# Side-chain choices in a nanobody against a Piscinibacter copper-binding protein

The target was a copper-binding protein from Piscinibacter: MKRRLLLQSLGTAVAATAMSAGMAEPLPSDPLRGEIVKIDPERGTVELQHEPIPYLRLPGKRTVFRYHHPTVVLRVKAGDRVIFRADRFDGALVVTGPMIPLPR

The starting nanobody, numbered sequentially along its chain, was: QVQLQESGGGLVQAGGSLRLSCTYSGQGVIVWGVGWFRQAPGKERETVATINLFVGSTQYADAVKGRFTISRDNAKDTVYLEMNSLKPEDTAVYYCASESFDLRTGLLKNWGQGTQVTVSS

Co-folded model of the target and the binder:
Amino acid sequence: MKRRLLLQSLGTAVAATAMSAGMAEPLPSDPLRGEIVKIDPERGTVELQHEPIPYLRLPGKRTVFRYHHPTVVLRVKAGDRVIFRADRFDGALVVTGPMIPLPR
Amino acid sequence: QVQLQESGGGLVQAGGSLRLSCTYSGQGVIVWGVGWFRQAPGKERETVATINLFVGSTQYADAVKGRFTISRDNAKDTVYLEMNSLKPEDTAVYYCASESFDLRTGLLKNWGQGTQVTVSS
């Protein structure tokens, strides 16, 4: 995150730490972990089984997220464990950047 | 590889304004995040402002909220930092940095060379 991933926001003590002052990361939200259940490219949605996300008031369960850019799902498929970032915009849950597959 | 070029730094009186520019370029990559960072002498580099290019959201350090604005011009592949009501404590080298996605290898992070901002009393 900090010097290597750099670049941007740095550690405060909260889940939104990357969004506050501190060591640099370009993107504000902390990375999240999940497993892709289903991708629906026609609707621009991805269903994820994920860890709890308190800042979105989500328990660790399956949630359908929207995505606004096709690159978000470019290198991932159903069944992959992933790192992703998400936030709420206009009442919708959105994956805000490319999902990165985790090694098994 | 992403290349970043900052410009717009300089010397300004307290209370003044500056606008920094960061132009990014690269083949085979999609830049999805850009941020401005600063490092004052004897201090660690800190985040100033970030923008997510997929959704348009922004974030600011508390010390600059209400005074600085990050923005993008999509046609020019450029991100700006509008700095108003400048204070001597804003004196630092300002860096642009990007997070991009290489279609073959995944995430890349790149830094510009920095531009000096000096705010005199």
């Amino acid at each position: 995150m900090k010097r290597r991933l750099l670049l941007q926001s740095l550690g405060t003590a909260v889940a939104a730490t990357a969004m506050s002052a501190g060591m640099a990361e370009p993107l504000p939200s902390d990375p999240l972990r999940g497993e892709i259940v289903k991708i629906d490219p026609e609707r621009g949605t991805v269903e994820l089984q994920h860890e709890p996300i308190p800042y979105l008031r989500l328990p660790g369960k399956r949630t359908v997220f929207r995505y606004h850019h096709p690159t978000v799902v470019l290198r991932v498929k159903a069944g992959d464990r992933v790192i992703f970032r998400a936030d709420r915009f206009d009442g919708a849950l959105v994956v805000t950047g490319p999902m990165i597959p985790l090694p098994r | 590889q992403v290349q970043l070029q900052e410009s717009g730094g300089g010397l300004v009186q307290a209370g003044g304004s500056l606008r920094l520019s960061c132009t990014y370029s690269g083949q085979g990559v999609i830049v999805w995040g850009v941020g401005w960072f600063r490092q004052a002498p004897g201090k660690e580099r800190e985040t100033v402002a970030t923008i997510n290019l997929f959704v348009g959201s922004t974030q600011y350090a508390d010390a600059v909220k209400g005074r600085f604005t990050i923005s993008r011009d999509n046609a020019k592949d450029t991100v700006y930092l509008e700095m108003n009501s400048l204070k001597p404590e804003d004196t630092a080298v300002y860096y642009c940095a990007s997070e991009s996605f290489d279609l073959r290898t995944g995430l890349l992070k790149n830094w510009g060379q920095g531009t000096q901002v000096t705010v005199s009393s």

All structures and binding outcomes below were computed, not measured.

## CDR1 and CDR2 around target residues T96 to P98

The first candidate, W32S, replaced a CDR1 tryptophan that lay against the target's L27, R85, G97 and P98. Predicted affinity fell sharply relative to the starting nanobody, which remained the working design. No reliable binding geometry emerged. Serine probably left bare most of the surface that the broad indole ring had covered.

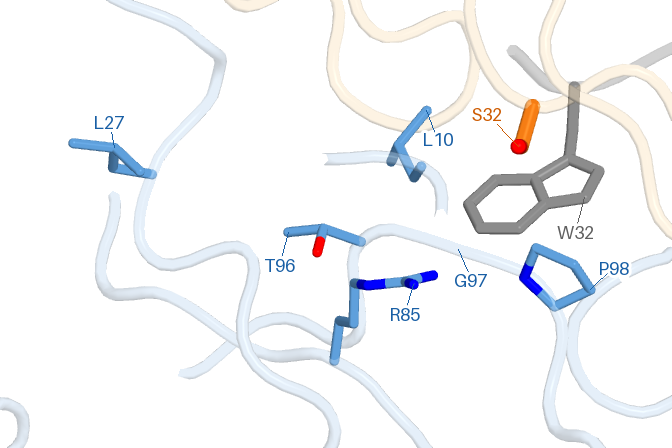
W32S is shown with the old side chain in gray, the new one in orange, and target residues including L27, R85, G97 and P98 in blue. Only one of the repeated predictions is pictured each time, with dashes for its possible hydrogen bonds; the text counts only contacts that most of the models share.

V55R changed a CDR2 valine that rested on the target's F89 and T96. The model indicated severely impaired binding and could not place the nanobody with confidence. A long, charged arginine was presumably a poor substitute for a compact hydrophobic group beside an aromatic ring.

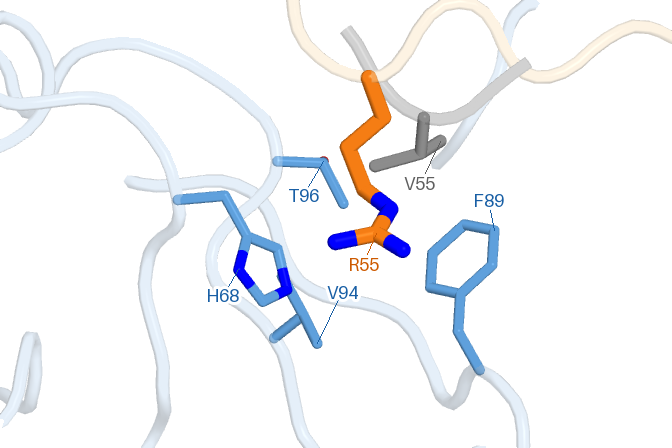
V55R appears beside target residues H68, F89, V94 and T96.

W32I put a branched aliphatic residue where tryptophan met the target's L27, R85, G97 and P98. The call was that predicted binding was far down, with no dependable pose. Together with the serine result, this suggested that hydrophobicity alone was insufficient and that the ring's size or flatness mattered.

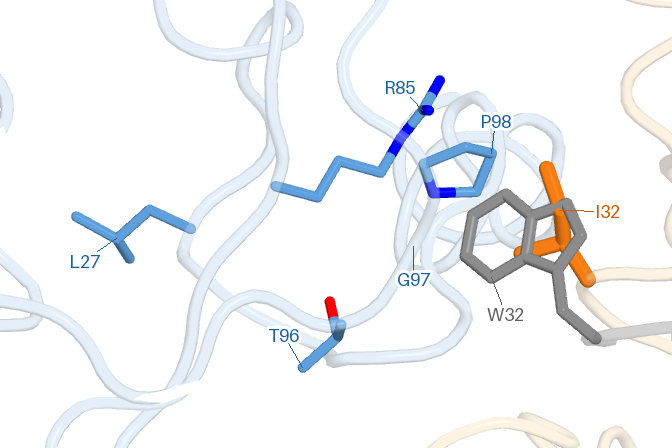
W32I is drawn with target residues L27, R85 and T96 to P98.

## Contacts across the three loops

The next candidate combined F101D, L107V and N110P in CDR3. Binder F101 had contacted the target's T71, R75, P98 and I100, binder L107 had shared I100, and binder N110 had no consistent partner. Once these substitutions were introduced, the modelled interaction weakened greatly, leaving no trustworthy contacts. Burying aspartate against proline and isoleucine was a plausible cost, although the three changes could not be separated.

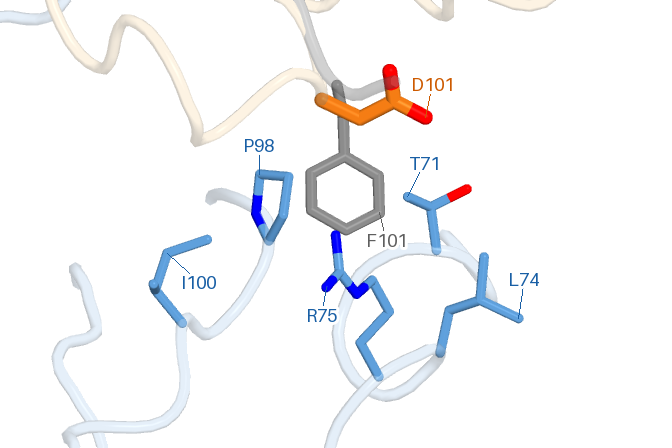
F101D is overlaid on the earlier pose, near target residues T71, L74, R75, P98 and I100.

V55P altered the valine next to the target's F89 and T96. Predicted affinity fell, though less steeply than with arginine, and the pose was uncertain. Proline is small and nonpolar too, but it restricts the backbone and lacks an amide hydrogen, so it may have distorted CDR2.

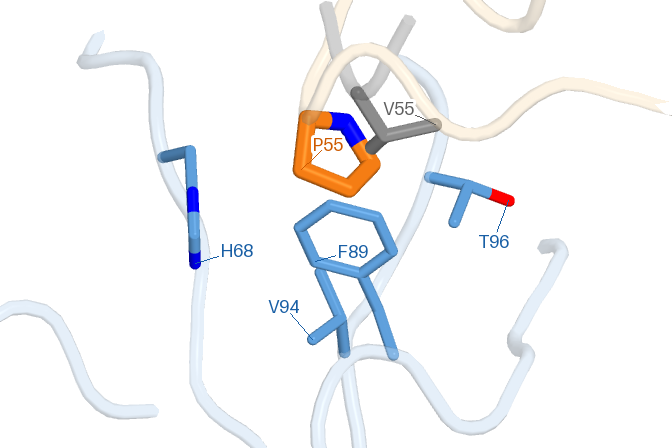
V55P is shown with target residues H68, F89, V94 and T96.

I30Y, W32T and V34M came together in CDR1. Binder I30 had leaned on target T71, the tryptophan had covered its patch around target G97 and P98, and binder V34 had grazed target P26. The prediction was greatly impaired binding, without a settled pose. Losing the tryptophan could have been enough, given the earlier single substitutions, so little was learned about the other two positions.

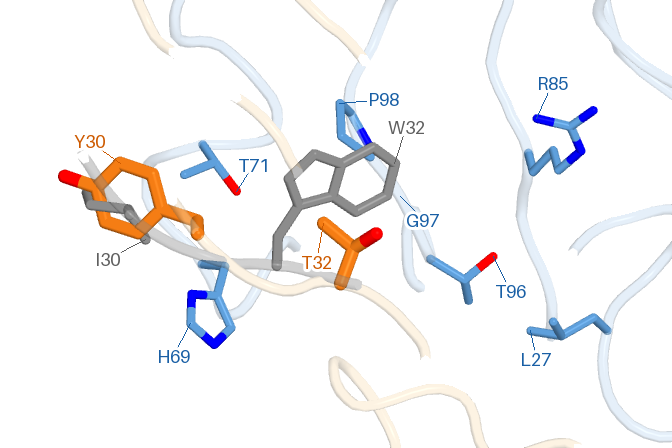
W32T and I30Y appear with target residues including L27, T71, R85 and P98.

Another candidate carried F101D, T105K and K109Y. Besides the phenylalanine spanning the target's T71, R75, P98 and I100, it replaced a threonine that brushed target R75 and a lysine salt-bridged to target E25. Computed binding was far down, and no convincing complex formed. F101D was again a suspect, but the loss of the ion pair or a new positive charge near R75 might also have contributed.

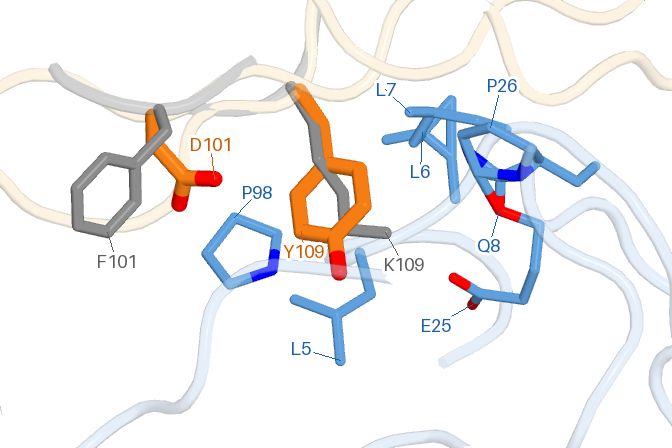
F101D and K109Y are overlaid on the earlier pose, with target residues including E25, P26 and P98.

S57V exchanged a CDR2 serine that sat against target F89. With valine in place, the predicted interaction persisted essentially unaltered, and the working design kept serine. The pose shifted, but the valine still met F89, suggesting that this contact did not depend on the hydroxyl.

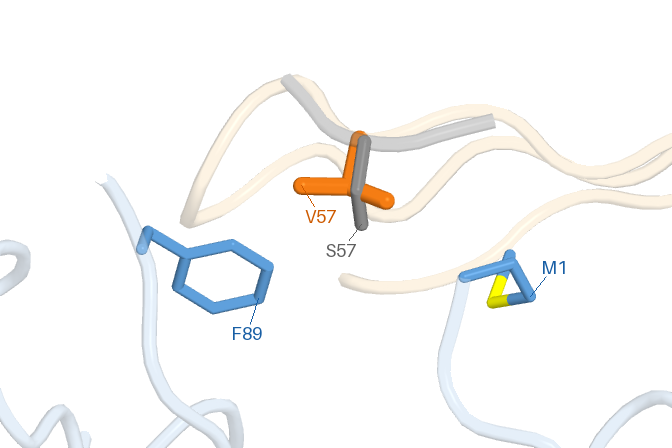
S57V is drawn beside target residues M1 and F89.

E99I replaced a CDR3 glutamate that only skimmed the target's P26, L27 and R85. Expected affinity dropped, and the nanobody could not be placed reliably. Such light contacts did not explain the loss, though longer-range attraction to R85 or a role in loop shape was possible.

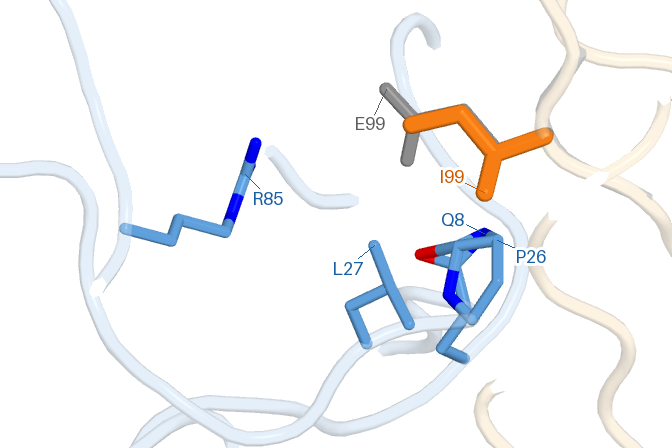
E99I is overlaid on the earlier pose, near target residues Q8, P26, L27 and R85.

W32Y, V55P and K109V changed one residue per loop: the tryptophan over target G97 and P98, the valine on target F89 and T96, and the lysine paired with target E25. Modelling returned heavily impaired binding and no credible pose. V55P had already been unfavorable alone, so this did not establish whether tyrosine could stand in for tryptophan.

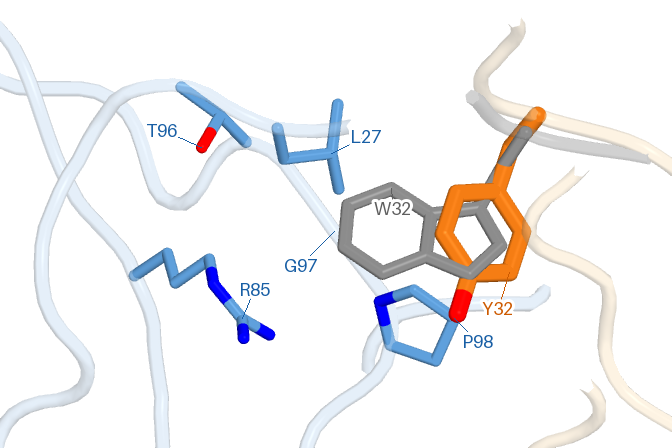
W32Y is overlaid on the earlier pose, with target residues L27, R85 and T96 to P98.

## CDR1 and CDR3 around target residues T71, R75 and P98

I30V, G33K and R104N were tried together. The isoleucine had rested on target T71, while the glycine and arginine had made glancing contacts with target L27 and R75, respectively. Here the call was that predicted binding was up, and all three substitutions entered the working design.

The nanobody shifted, and its unchanged L103 gained a backbone hydrogen bond to target R75. The new residues touched little: V30 grazed the target's H69 and T71, N104 grazed R75, and K33 had no regular partner. Removing a positive charge near R75 may have let CDR3 settle closer, but no candidate isolated that change.

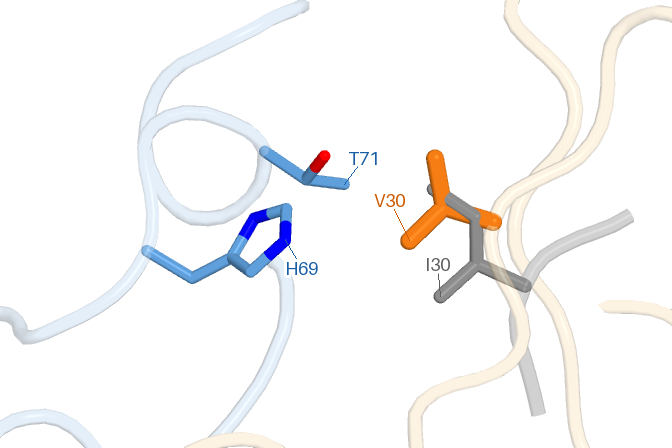
I30V is shown next to target residues H69 and T71.

D102E, L107D and K109E followed in CDR3. In the new working design, binder L107 lay on the target's P98 and I100, while binder D102 and K109 only brushed target R75 and L6, respectively. Once these were introduced, the computed interaction weakened. None of the new side chains held a steady contact, and the altered pose lost both binder F101's contact with target L74 and binder L103's hydrogen bond to R75. A carboxylate facing a nonpolar patch was one likely cause.

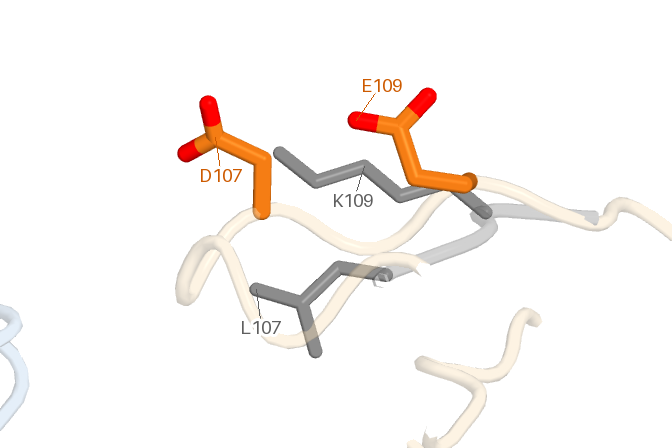
L107D and K109E are shown with the old binder overlaid on the new pose.

W32Q replaced the tryptophan, which now lay against the target's G97 and P98. Predicted affinity fell far below that of the working design, with no well-defined pose. Glutamine can donate a hydrogen bond as indole does, but it probably could not supply the broad face that suits glycine backbone and a proline ring.

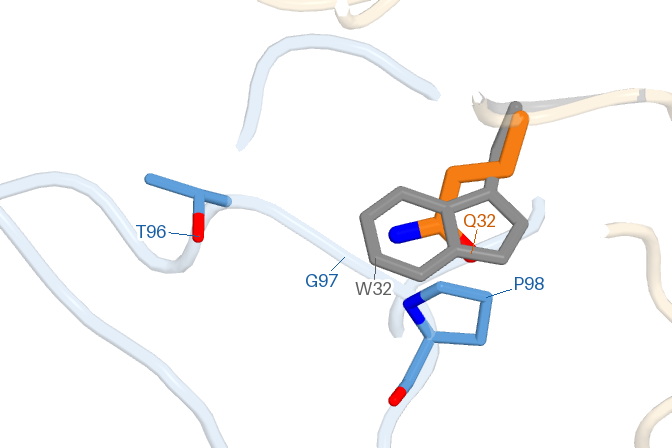
W32Q is overlaid on the earlier pose, beside target residues T96, G97 and P98.

F101L changed the CDR3 phenylalanine, then in contact with the target's T71, L74, R75, P98 and I100. The model indicated improved binding, and leucine was carried forward. It kept T71, R75 and P98, while binder N104 gained a backbone hydrogen bond to target R75. The smaller hydrophobic side chain may have given up some packing while letting the loop approach R75 more favorably.

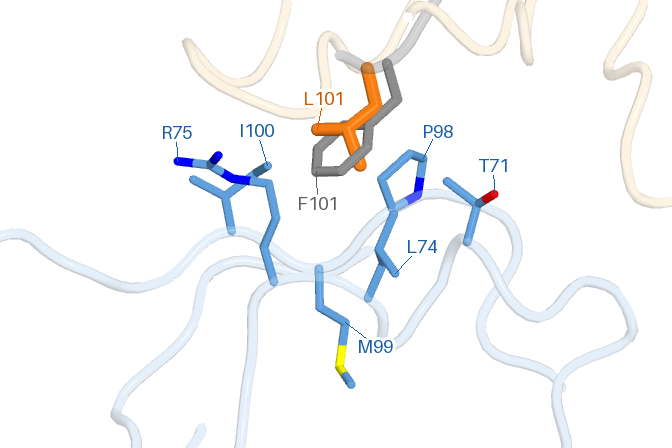
F101L appears among target residues T71, L74, R75 and P98 to I100.

## CDR2 and CDR3 on either side of target P98

K33L, F54Y and S57M formed the next candidate. Binder K33 had no stable contact, F54 nestled among the target's H69, T71, V72, G97 and P98, and binder S57 met target F89. Predicted binding was down, so none was kept.

The tyrosine hydrogen-bonded to target T71 and retained the other ring contacts, the methionine reached target D87 as well as F89, and the leucine found no steady partner. However, the pose moved, taking binder V30 and L101 off T71 and binder L103 off target L74. Those losses may have outweighed the local gains.

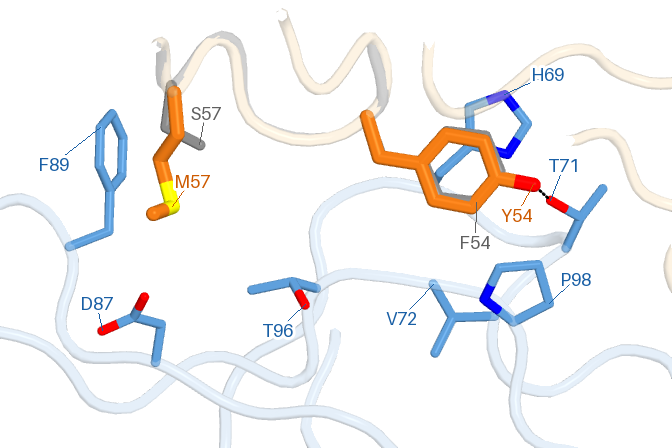
F54Y and S57M are shown with the old binder overlaid on the new pose, near target residues including T71, D87 and F89.

S57K, L103M and L107G replaced the serine on target F89, the leucine that touched target L74 and bonded through backbone to R75, and the leucine on target P98 and I100. With these in place, the modelled interaction weakened drastically, and no pose was dependable. Glycine removed a hydrophobic side chain and probably loosened CDR3, though either companion substitution could have added to the loss.

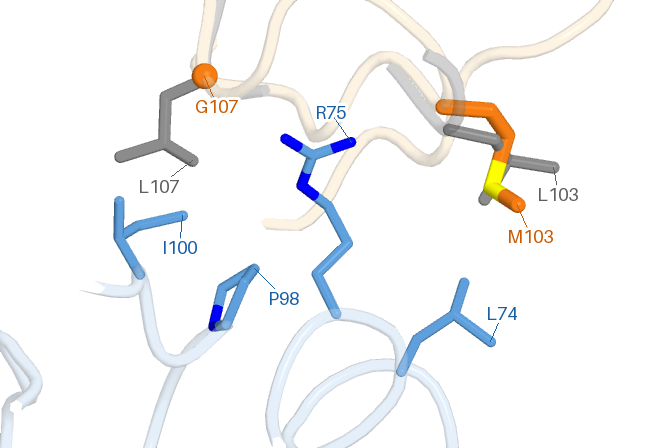
L103M and L107G are overlaid on the earlier pose, with target residues L74, R75, P98 and I100.

F54V exchanged the CDR2 ring that contacted the target's H69, T71, V72, G97 and P98. Predicted affinity fell steeply, and the binding geometry was unresolved. Valine was likely too short to bridge these two stretches of the target as phenylalanine had.

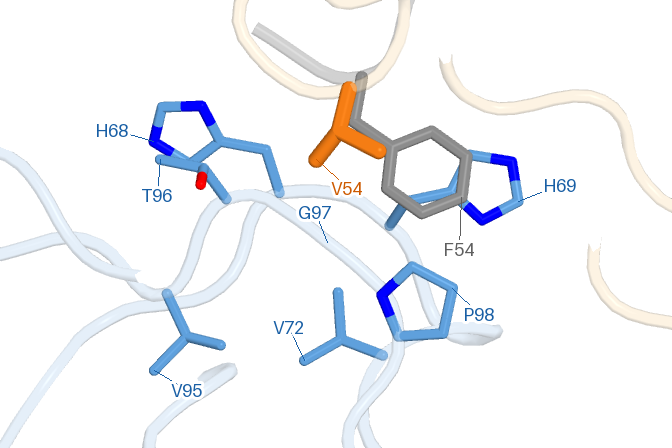
F54V is overlaid on the earlier pose, near target residues including H69, V72, G97 and P98.

## The interface as a whole

The best design carried I30V, G33K, F101L and R104N. It was predicted to bind far better than the starting nanobody, with moderate confidence in its modelled interface.

Its sequence was: QVQLQESGGGLVQAGGSLRLSCTYSGQGVVVWKVGWFRQAPGKERETVATINLFVGSTQYADAVKGRFTISRDNAKDTVYLEMNSLKPEDTAVYYCASESLDLNTGLLKNWGQGTQVTVSS

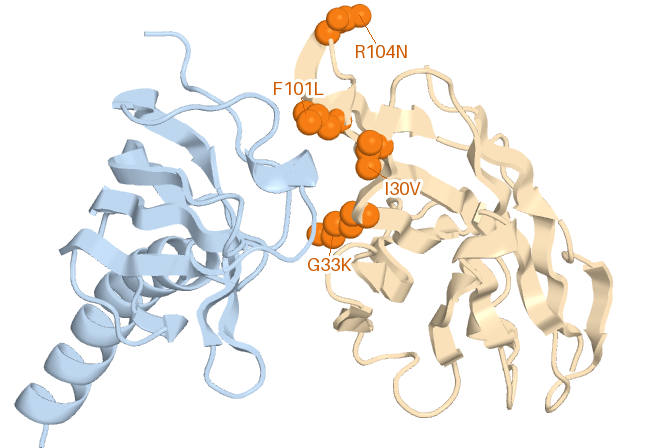
The whole final complex is shown with the target in pale blue, the binder in pale orange, and side chains that differ from the start as orange spheres.

The predictions favored large aromatic residues at binder positions 32 and 54, with tryptophan over the target's T96 to P98 and phenylalanine linking G97 and P98 to H69, T71 and V72. Nearby, compact V55 suited target F89 and T96, and binder N52, never varied, hydrogen-bonded to the backbone of T96. Binder position 57 accepted serine or valine.

In CDR3, the preferred design had leucines at 101, 103 and 107 covering the target's T71, L74, R75, P98 and I100, with backbone hydrogen bonds joining binder L103 and N104 to R75. The models argued against shrinking binder W32 or F54, placing arginine or proline at 55, and swapping E99 for isoleucine. With less certainty, because these changes came only in combinations, they also disfavored aspartate at 101 or 107 and glycine at 107.